User: The site I'm looking at on the PH domain-containing protein from Hirschia has a single tyrosine, set among greasy residues and a run of acids. A three-helix-plus minibinder of 89 residues is docked there.
Target sequence: MPKADMELDRWLKGLTQIIGEVLWRDWDPMDINEDPTSIDVYDPLVPGILRLLLNDAEPSEVADHLWKLEEEDLKLSVSQADTVDAANMLVNETHIYMDEHPQPNTYK
Starting binder sequence: SRRRRRFRRRLRVRLRQLSPAARRGEFWVSIMPHLYRHVRRQVEEDGELSEEQKERLLELADKFRDIAENGGSLEEVLELLDEVDEATQ

The two are predicted to dock like this:
């Protein structure tokens, strides 16, 4: 396999893991995170959020996405403040990751 | 225990409210391995369970694992959660 593709794949997996952990730790609309073995339950939701973050979504755009998941798919009534806090954490953790791990081979 | 029963009751409510689109997706299936582990942990840790209760709970735990591996319906999961609560009474 090309070395550049492997580096990008590893970089994407690292960010994917961070997003999943934030969703579990800081968002958790199903109220399941008291048990650490549930850490991966939100992994199916990560690709949509990863796409937003890779496209430089602002915290409000991430919050809108999370709110749609809560209202339309999960049918939950949650505090908008909690949703905004989770969105801010997603953006902040992504910025920290990108500062520490520049995206490989980006063809700017 | 009462904490475990509360957890299952909260989860049951949230699962019942999933939209038709979410019911057809894979998100709720990802919870099934956790439910398998949750029930087995109660069998291991709850000293108040009779041998008959333990056998029933292990049978129910295996059904969550089967759904995780082979698929199933959300209605089946909701029934299993009720059966777990009944088995612990």
């Amino acid at each position: 396999m090309p070395k550049a593709d492997m580096e990008l794949d590893r970089w994407l997996k690292g960010l994917t893991q961070i997003i999943g952990e934030v969703l579990w730790r800081d968002w958790d609309p199903m109220d399941i995170n008291e048990d650490p073995t549930s850490i991966d339950v939100y992994d199916p939701l990560v690709p949509g959020i990863l796409r937003l973050l890779l496209n430089d979504a602002e915290p409000s755009e991430v919050a809108d996405h999370l709110w749609k998941l809560e209202e339309e798919d999960l049918k939950l009534s949650v505090s908008q403040a909690d949703t905004v806090d989770a969105a801010n954490m997603l953006v902040n953790e992504t910025h920290i990751y990108m500062d520490e791990h520049p995206q490989p081979n980006t063809y700017k | 225990s009462r904490r475990r029963r509360r957890f299952r009751r909260r989860l049951r409510v949230r699962l019942r409210q999933l939209s038709p689109a979410a019911r057809r997706g894979e998100f709720w299936v990802s919870i099934m391995p956790h439910l398998y582990r949750h029930v087995r942990r109660q069998v291991e840790e709850d000293g108040e369970l009779s041998e008959e209760q333990k056998e029933r709970l292990l049978e129910l735990a295996d059904k969550f694992r089967d759904i995780a591996e082979n698929g199933g319906s959300l209605e089946e999961v909701l029934e299993l959660l009720d059966e777990v609560d009944e088995a612990t009474q």
What does the binder put against that tyrosine, and what surrounds it?

Model: The tyrosine is the target's Y42. The binder's F27, on helix 3, lies against it and also touches the target's M30, L45 and L74. Around this greasy centre are target acids: the binder's R10 (helix 1) forms a salt bridge with D31, and its R41 (helix 3) forms one with D35. Both the structures and the binding effects discussed here are computed, the effects by scoring modelled interfaces; nothing was measured.

User: Start with R37Y. R37 is on the binder's helix 3, where its side chain touches the target's T37 and hydrogen-bonds to both that residue's side chain and its backbone. Does the mutation weaken or strengthen binding?

Model: It is predicted to weaken it, so the starting design remains the parent. The model doesn't place Y37 reliably, so its new contacts are unknown. A likely reason is that tyrosine is neutral and has fewer hydrogen-bonding groups than arginine to offer T37.

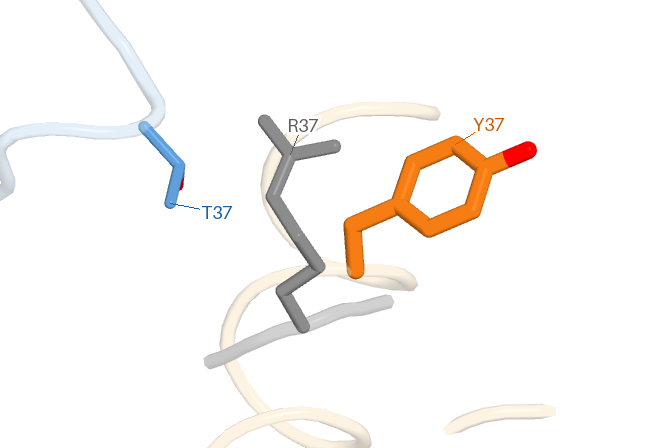
R37Y in close-up, with the old side chain in gray, the new one in orange and the target's T37 in blue. In every panel, a dashed line is a polar contact in that particular model; only those that persist from model to model count as bonds in the text.

User: Next, a double mutant on helix 1, L15F with Q17M. In the parent, L15 only grazes the target's M30, and Q17 only grazes L74, K75 and L76. Would this mutant be preferred over the parent?

Model: No, the parent is predicted to bind better and stays. Neither new side chain has a dependable position in the model. With both old residues at the fringe of the interface, the contacts don't explain the loss, and the two mutations can't be told apart.

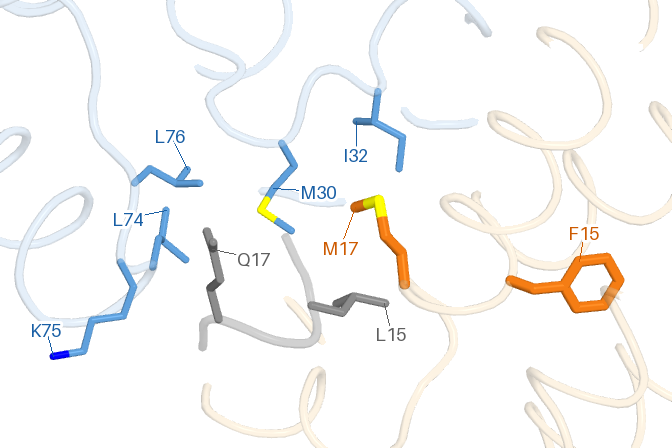
L15F and Q17M laid onto the earlier design's pose, near the target's M30, I32, L74, K75 and L76.

User: Now S19H with A22E. S19 is in the loop after helix 1: its side chain hydrogen-bonds to the backbone of the target's E72, its own backbone hydrogen-bonds with that of D73, and it rests against D73. A22, on helix 2, touches D73 too. What does the pair do to the interaction?

Model: It is predicted to loosen it, and the parent is kept. The modelled contacts of H19 and E22 are too uncertain to read. One plausible problem is that E22 brings a negative charge close to D73, which is also negative, but H19 may share the blame.

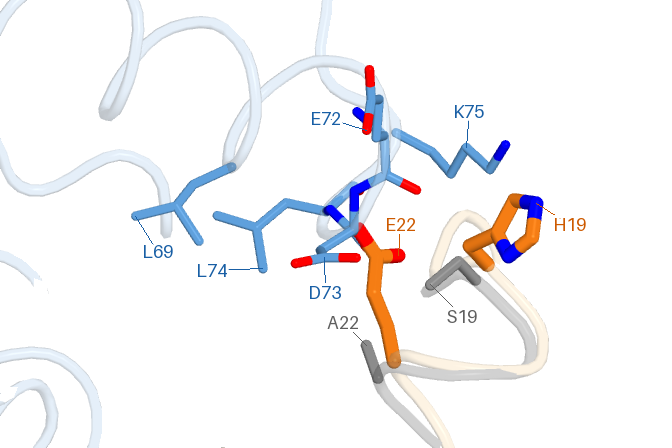
S19H and A22E laid onto the earlier design's pose, near the target's L69, E72, D73, L74 and K75.

User: Suppose someone swapped in M32Q. M32 is on helix 3 and has no lasting contact with the target. Would that be an upgrade?

Model: Yes, a large one by prediction, and M32Q is carried forward in the new parent. Q32 doesn't touch the target either. Elsewhere, the binder's F7 gains E34, L11 gains I32 and E26 gains P44, while F27 gives up L45 and I31 gives up V41. These modest shifts don't account for so large a gain; the glutamine may simply suit the binder itself better, being polar.

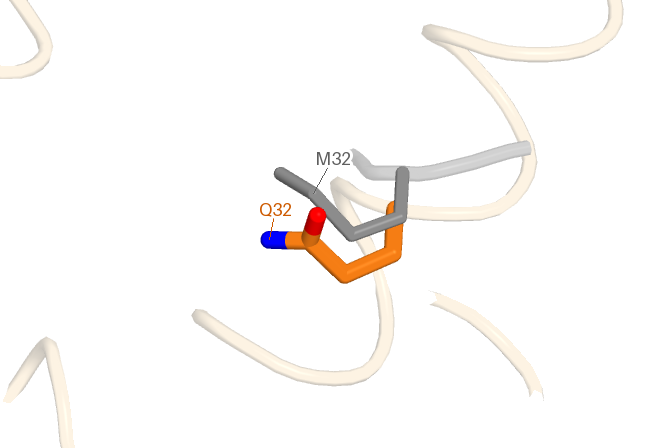
M32Q in close-up, with no target residue near enough to be drawn.

User: On that parent, take R14K with H38N. R14, on helix 1, lies against the target's M30 and L76; H38, on helix 3, hydrogen-bonds to D35. Better binder, worse or equivalent?

Model: Much worse, by prediction, so the parent stands. Neither K14 nor N38 settles into a trustworthy position. Lysine keeps the positive charge, so lost charge is not the explanation at 14. Asparagine is smaller than histidine and may serve D35 less well, though the two mutations remain unseparated.

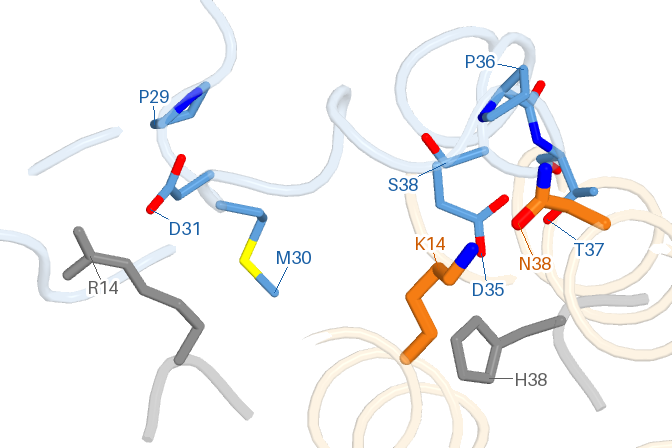
R14K and H38N laid onto the earlier design's pose, near the target's P29, M30, D31, D35, P36, T37 and S38.

User: What about V13P? V13 sits within helix 1 and makes no steady contact with the target. Does the mutation weaken or strengthen binding?

Model: It is predicted to weaken it severely, and the parent is retained. P13 makes no target contact, but its neighbour R14 loses L76. Proline tends to disrupt a helix, so the damage is probably to the binder's own shape.

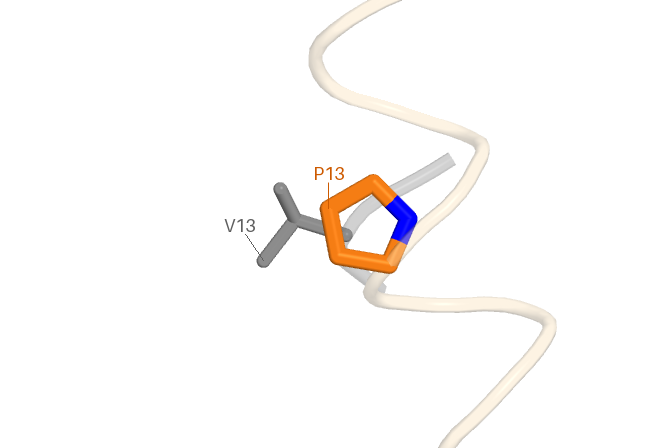
V13P in close-up, with no target residue near enough to be drawn.

User: Then H34F with V39T, both on helix 3. H34 touches the target's I32, D35, T37, S38 and V41, with hydrogen bonds to T37 and to the backbone of S38; V39 has no steady target contact. Would this mutant be preferred over the parent?

Model: No; the two are predicted to bind about equally, and the parent stays. F34 still rests against D35, T37, S38 and V41, but its hydrogen bonds and its contact with I32 are gone. T39 touches nothing on the target. Elsewhere F27 gains V41, F7 loses D35 and L11 loses I32. The phenylalanine's greasy bulk may make up for the lost hydrogen bonds.

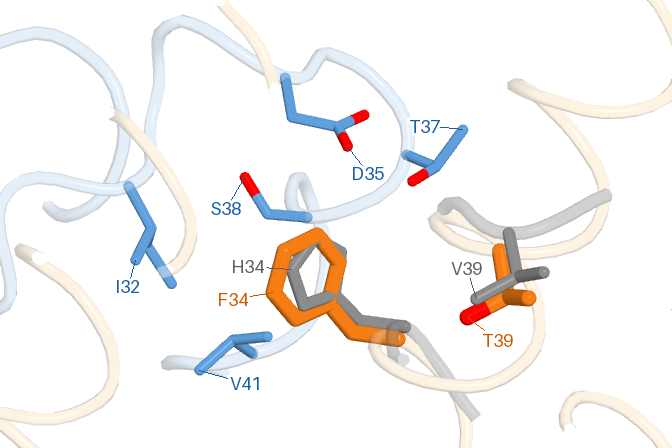
H34F and V39T in close-up, with the target's I32, D35, T37, S38 and V41.

User: And H34F alone, against the same parent, where H34 has those same contacts and hydrogen bonds? Say what it does to the interaction.

Model: Nothing notable; the interaction is predicted to hold, and the parent is unchanged. F34 keeps the same four neighbours as in the double mutant, F27 again gains V41, and L11 again loses I32. This fits the idea that aromatic packing can stand in for histidine's hydrogen bonds, and V39T made no visible difference on top of it.

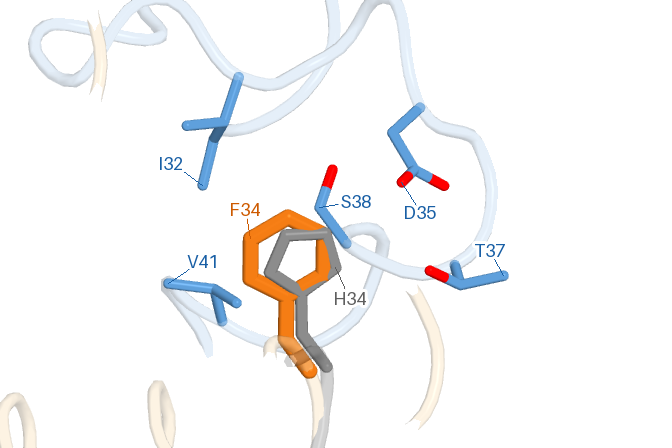
H34F in close-up, with the target's I32, D35, T37, S38 and V41.

User: Suppose L15E and E26D went in together. L15, on helix 1, just grazes the target's M30, and E26, at the start of helix 3, touches P44. Is that an upgrade?

Model: No, a steep downgrade by prediction, so the parent remains. The model can't say with confidence what E15 or D26 touches. Glutamate puts a charge where a greasy leucine sat near M30, which may hurt, but this mutant alone doesn't show which mutation matters.

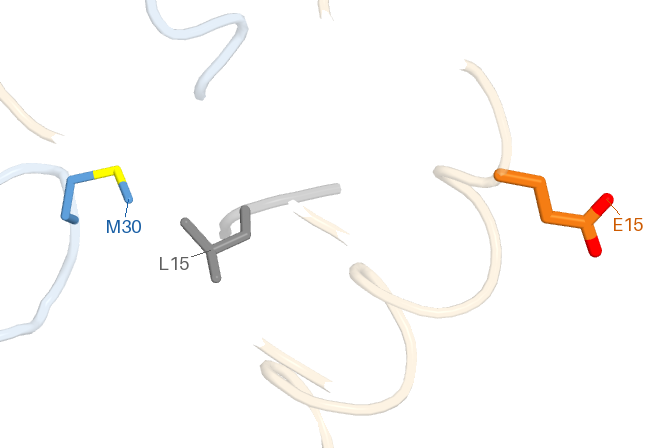
L15E laid onto the earlier design's pose, near the target's M30.

User: Evaluate L58R. L58 is on helix 4 and has no steady contact with the target.

Model: Equivalent, as predicted, and the parent is kept. R58 stays clear of the target as well. Around the loop, L18 gains L76, A22 gains L74, and S19's backbone hydrogen bond moves from D73 to L74 while its packing against D73 goes. A position this remote from the interface probably has little direct say in binding.

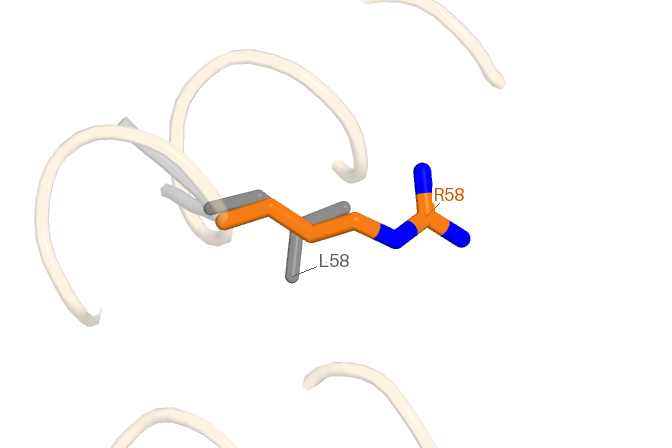
L58R in close-up, with no target residue near enough to be drawn.

User: Back to helix 1 with R14I. In the parent, R14 lies against the target's M30 and L76. Does the mutation weaken or strengthen binding?

Model: Weaken, and by a large margin in the prediction; the parent stays. I14 has no reliable placement. Isoleucine is greasy enough for M30 and L76, but it lacks arginine's length and charge. Since the mutant with R14K also did badly, charge alone may not be enough here, though H38N clouds that comparison.

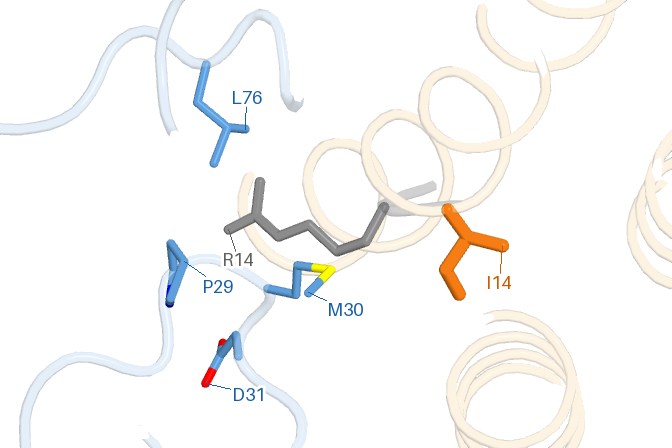
R14I in close-up, with the target's P29, M30, D31 and L76.

User: Now L18Q with S30T. L18, in the loop after helix 1, rests against the target's L74. S30, on helix 3, touches V41 and P44, and its side chain hydrogen-bonds to the backbone of V41. Would this mutant be preferred?

Model: No, the parent is predicted to bind far better and is kept. Neither replacement has a clear modelled position. Glutamine is a poorer match than leucine for greasy L74, while threonine keeps the hydroxyl but adds bulk; either could contribute.

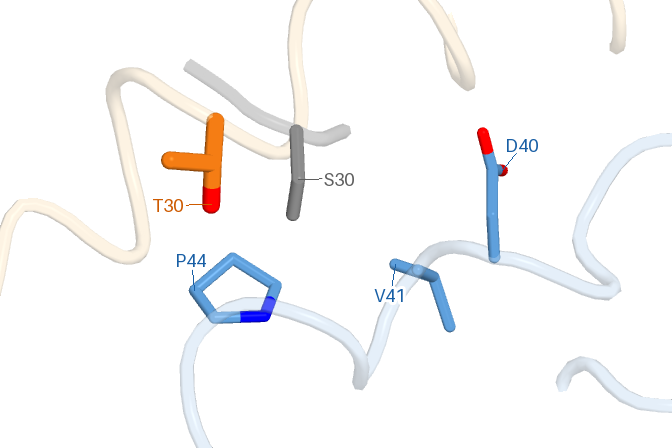
S30T in close-up, with the target's D40, V41 and P44.

User: Take F7L with S19P. F7, on helix 1, lies against the target's I32, E34 and D35. S19, in the loop, touches D73 and K75; its side chain hydrogen-bonds to D73's backbone, and its own backbone hydrogen-bonds with D73's. What does the pair do to the interaction?

Model: It is predicted to loosen it greatly, leaving the parent in place. L7 and P19 can't be placed with confidence. Proline has no hydroxyl, so the side-chain hydrogen bond at 19 can't be kept; the loss of F7's aromatic ring may also count.

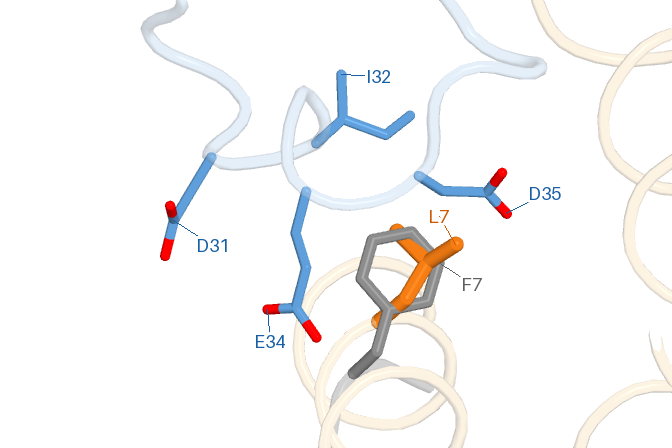
F7L laid onto the earlier design's pose, near the target's D31, I32, E34 and D35.

User: Suppose someone swapped in R24E, on helix 2, and P33R, on helix 3. Neither old residue has a steady target contact. Is it an upgrade?

Model: Yes, a clear one by prediction, and both mutations join M32Q in the new parent. E24 and R33 don't touch the target. L18 gains L76, A22 gains L74, and S19's backbone hydrogen bond moves from D73 to L74; S19's packing on D73 and R14's contact with L76 are lost. L58R brought much the same loop shift without a gain, so the contacts don't explain this one, nor can either mutation be credited alone.

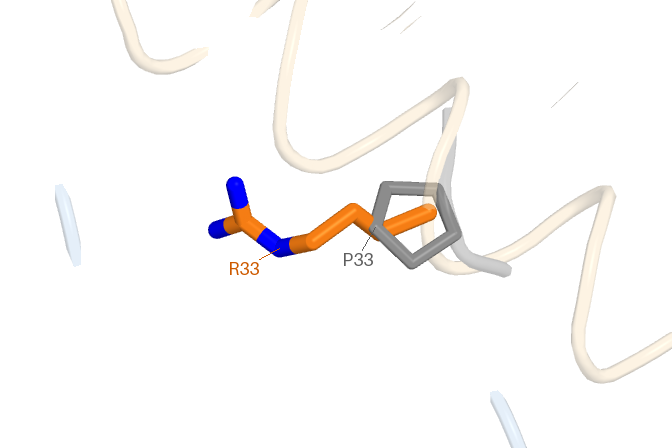
P33R in close-up, with no target residue near enough to be drawn.

User: With that parent, evaluate E26D alone. E26 touches the target's P44.

Model: Equivalent, by prediction, so the parent stays as it is. D26 still touches P44, and the two acids share the same charge, which probably explains the steadiness. It also makes L15E the likelier culprit in the earlier pair, though that pair was tried on a different parent.

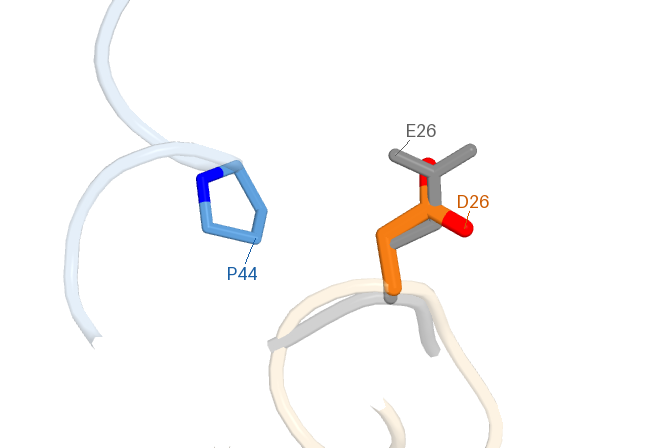
E26D in close-up, with the target's P44.

User: Last, S19L. In this parent S19's side chain hydrogen-bonds to the backbone of the target's D73, its backbone hydrogen-bonds with that of L74, and it touches K75. Does the mutation weaken or strengthen binding?

Model: It is predicted to weaken it, and the parent stands. L19 lies against D73 and K75, but both hydrogen bonds are gone, and L18 loses M30. Leucine has no hydroxyl, so its added greasy contact probably doesn't repay the lost polar ones.

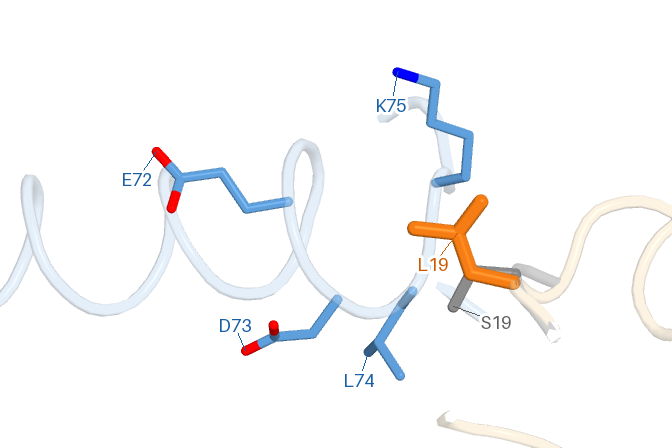
S19L in close-up, with the target's E72, D73, L74 and K75.

User: Which design comes out on top, then?

Model: The one carrying M32Q, R24E and P33R, which is predicted to bind far better than the starting design.
Final binder sequence: SRRRRRFRRRLRVRLRQLSPAAREGEFWVSIQRHLYRHVRRQVEEDGELSEEQKERLLELADKFRDIAENGGSLEEVLELLDEVDEATQ

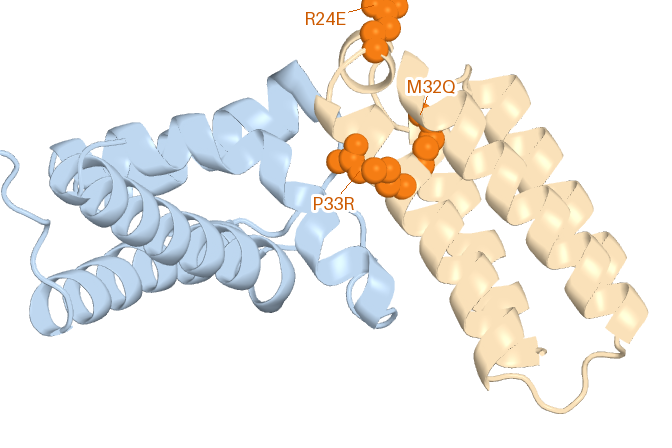
The whole final complex, with the target in pale blue, the binder in pale orange, and the side chains that differ from the start as orange spheres.

User: What does this target want from a binder?

Model: The predictions favor a greasy core ringed by positive charge. In the final model, F27 sits against the target's M30, V41, Y42 and L74, L18 against M30, L74 and L76, and F7 and L11 against I32. Large greasy side chains suit these places; F7L and L18Q each appeared in a much weaker mutant, but always with a partner, so their own shares are unknown.

The target's acids call for basic partners: R10 pairs with E34, R14 with D31, R37 with D40 and R41 with D35, while H38 hydrogen-bonds to D35. Arginine is favored at 14, where isoleucine alone was costly, and at 37, where tyrosine was. R10, F27 and R41 were never varied, so their importance is inferred from contacts only.

Position 19 favors a small polar residue that can hydrogen-bond with the backbone at D73: leucine alone did worse, and histidine and proline fell in weaker pairs. S30 makes a similar bond to V41's backbone, and the one mutant altering it lost badly, though L18Q came with it. Position 34 accepts histidine or phenylalanine, and 26 accepts either acid.

What to avoid, on these predictions, is proline inside helix 1, and probably a negative charge at 15 or beside D73. Positions off the interface deserve attention too: M32Q helped greatly without touching the target, as did R24E and P33R together to a lesser degree, for reasons the contacts don't reveal.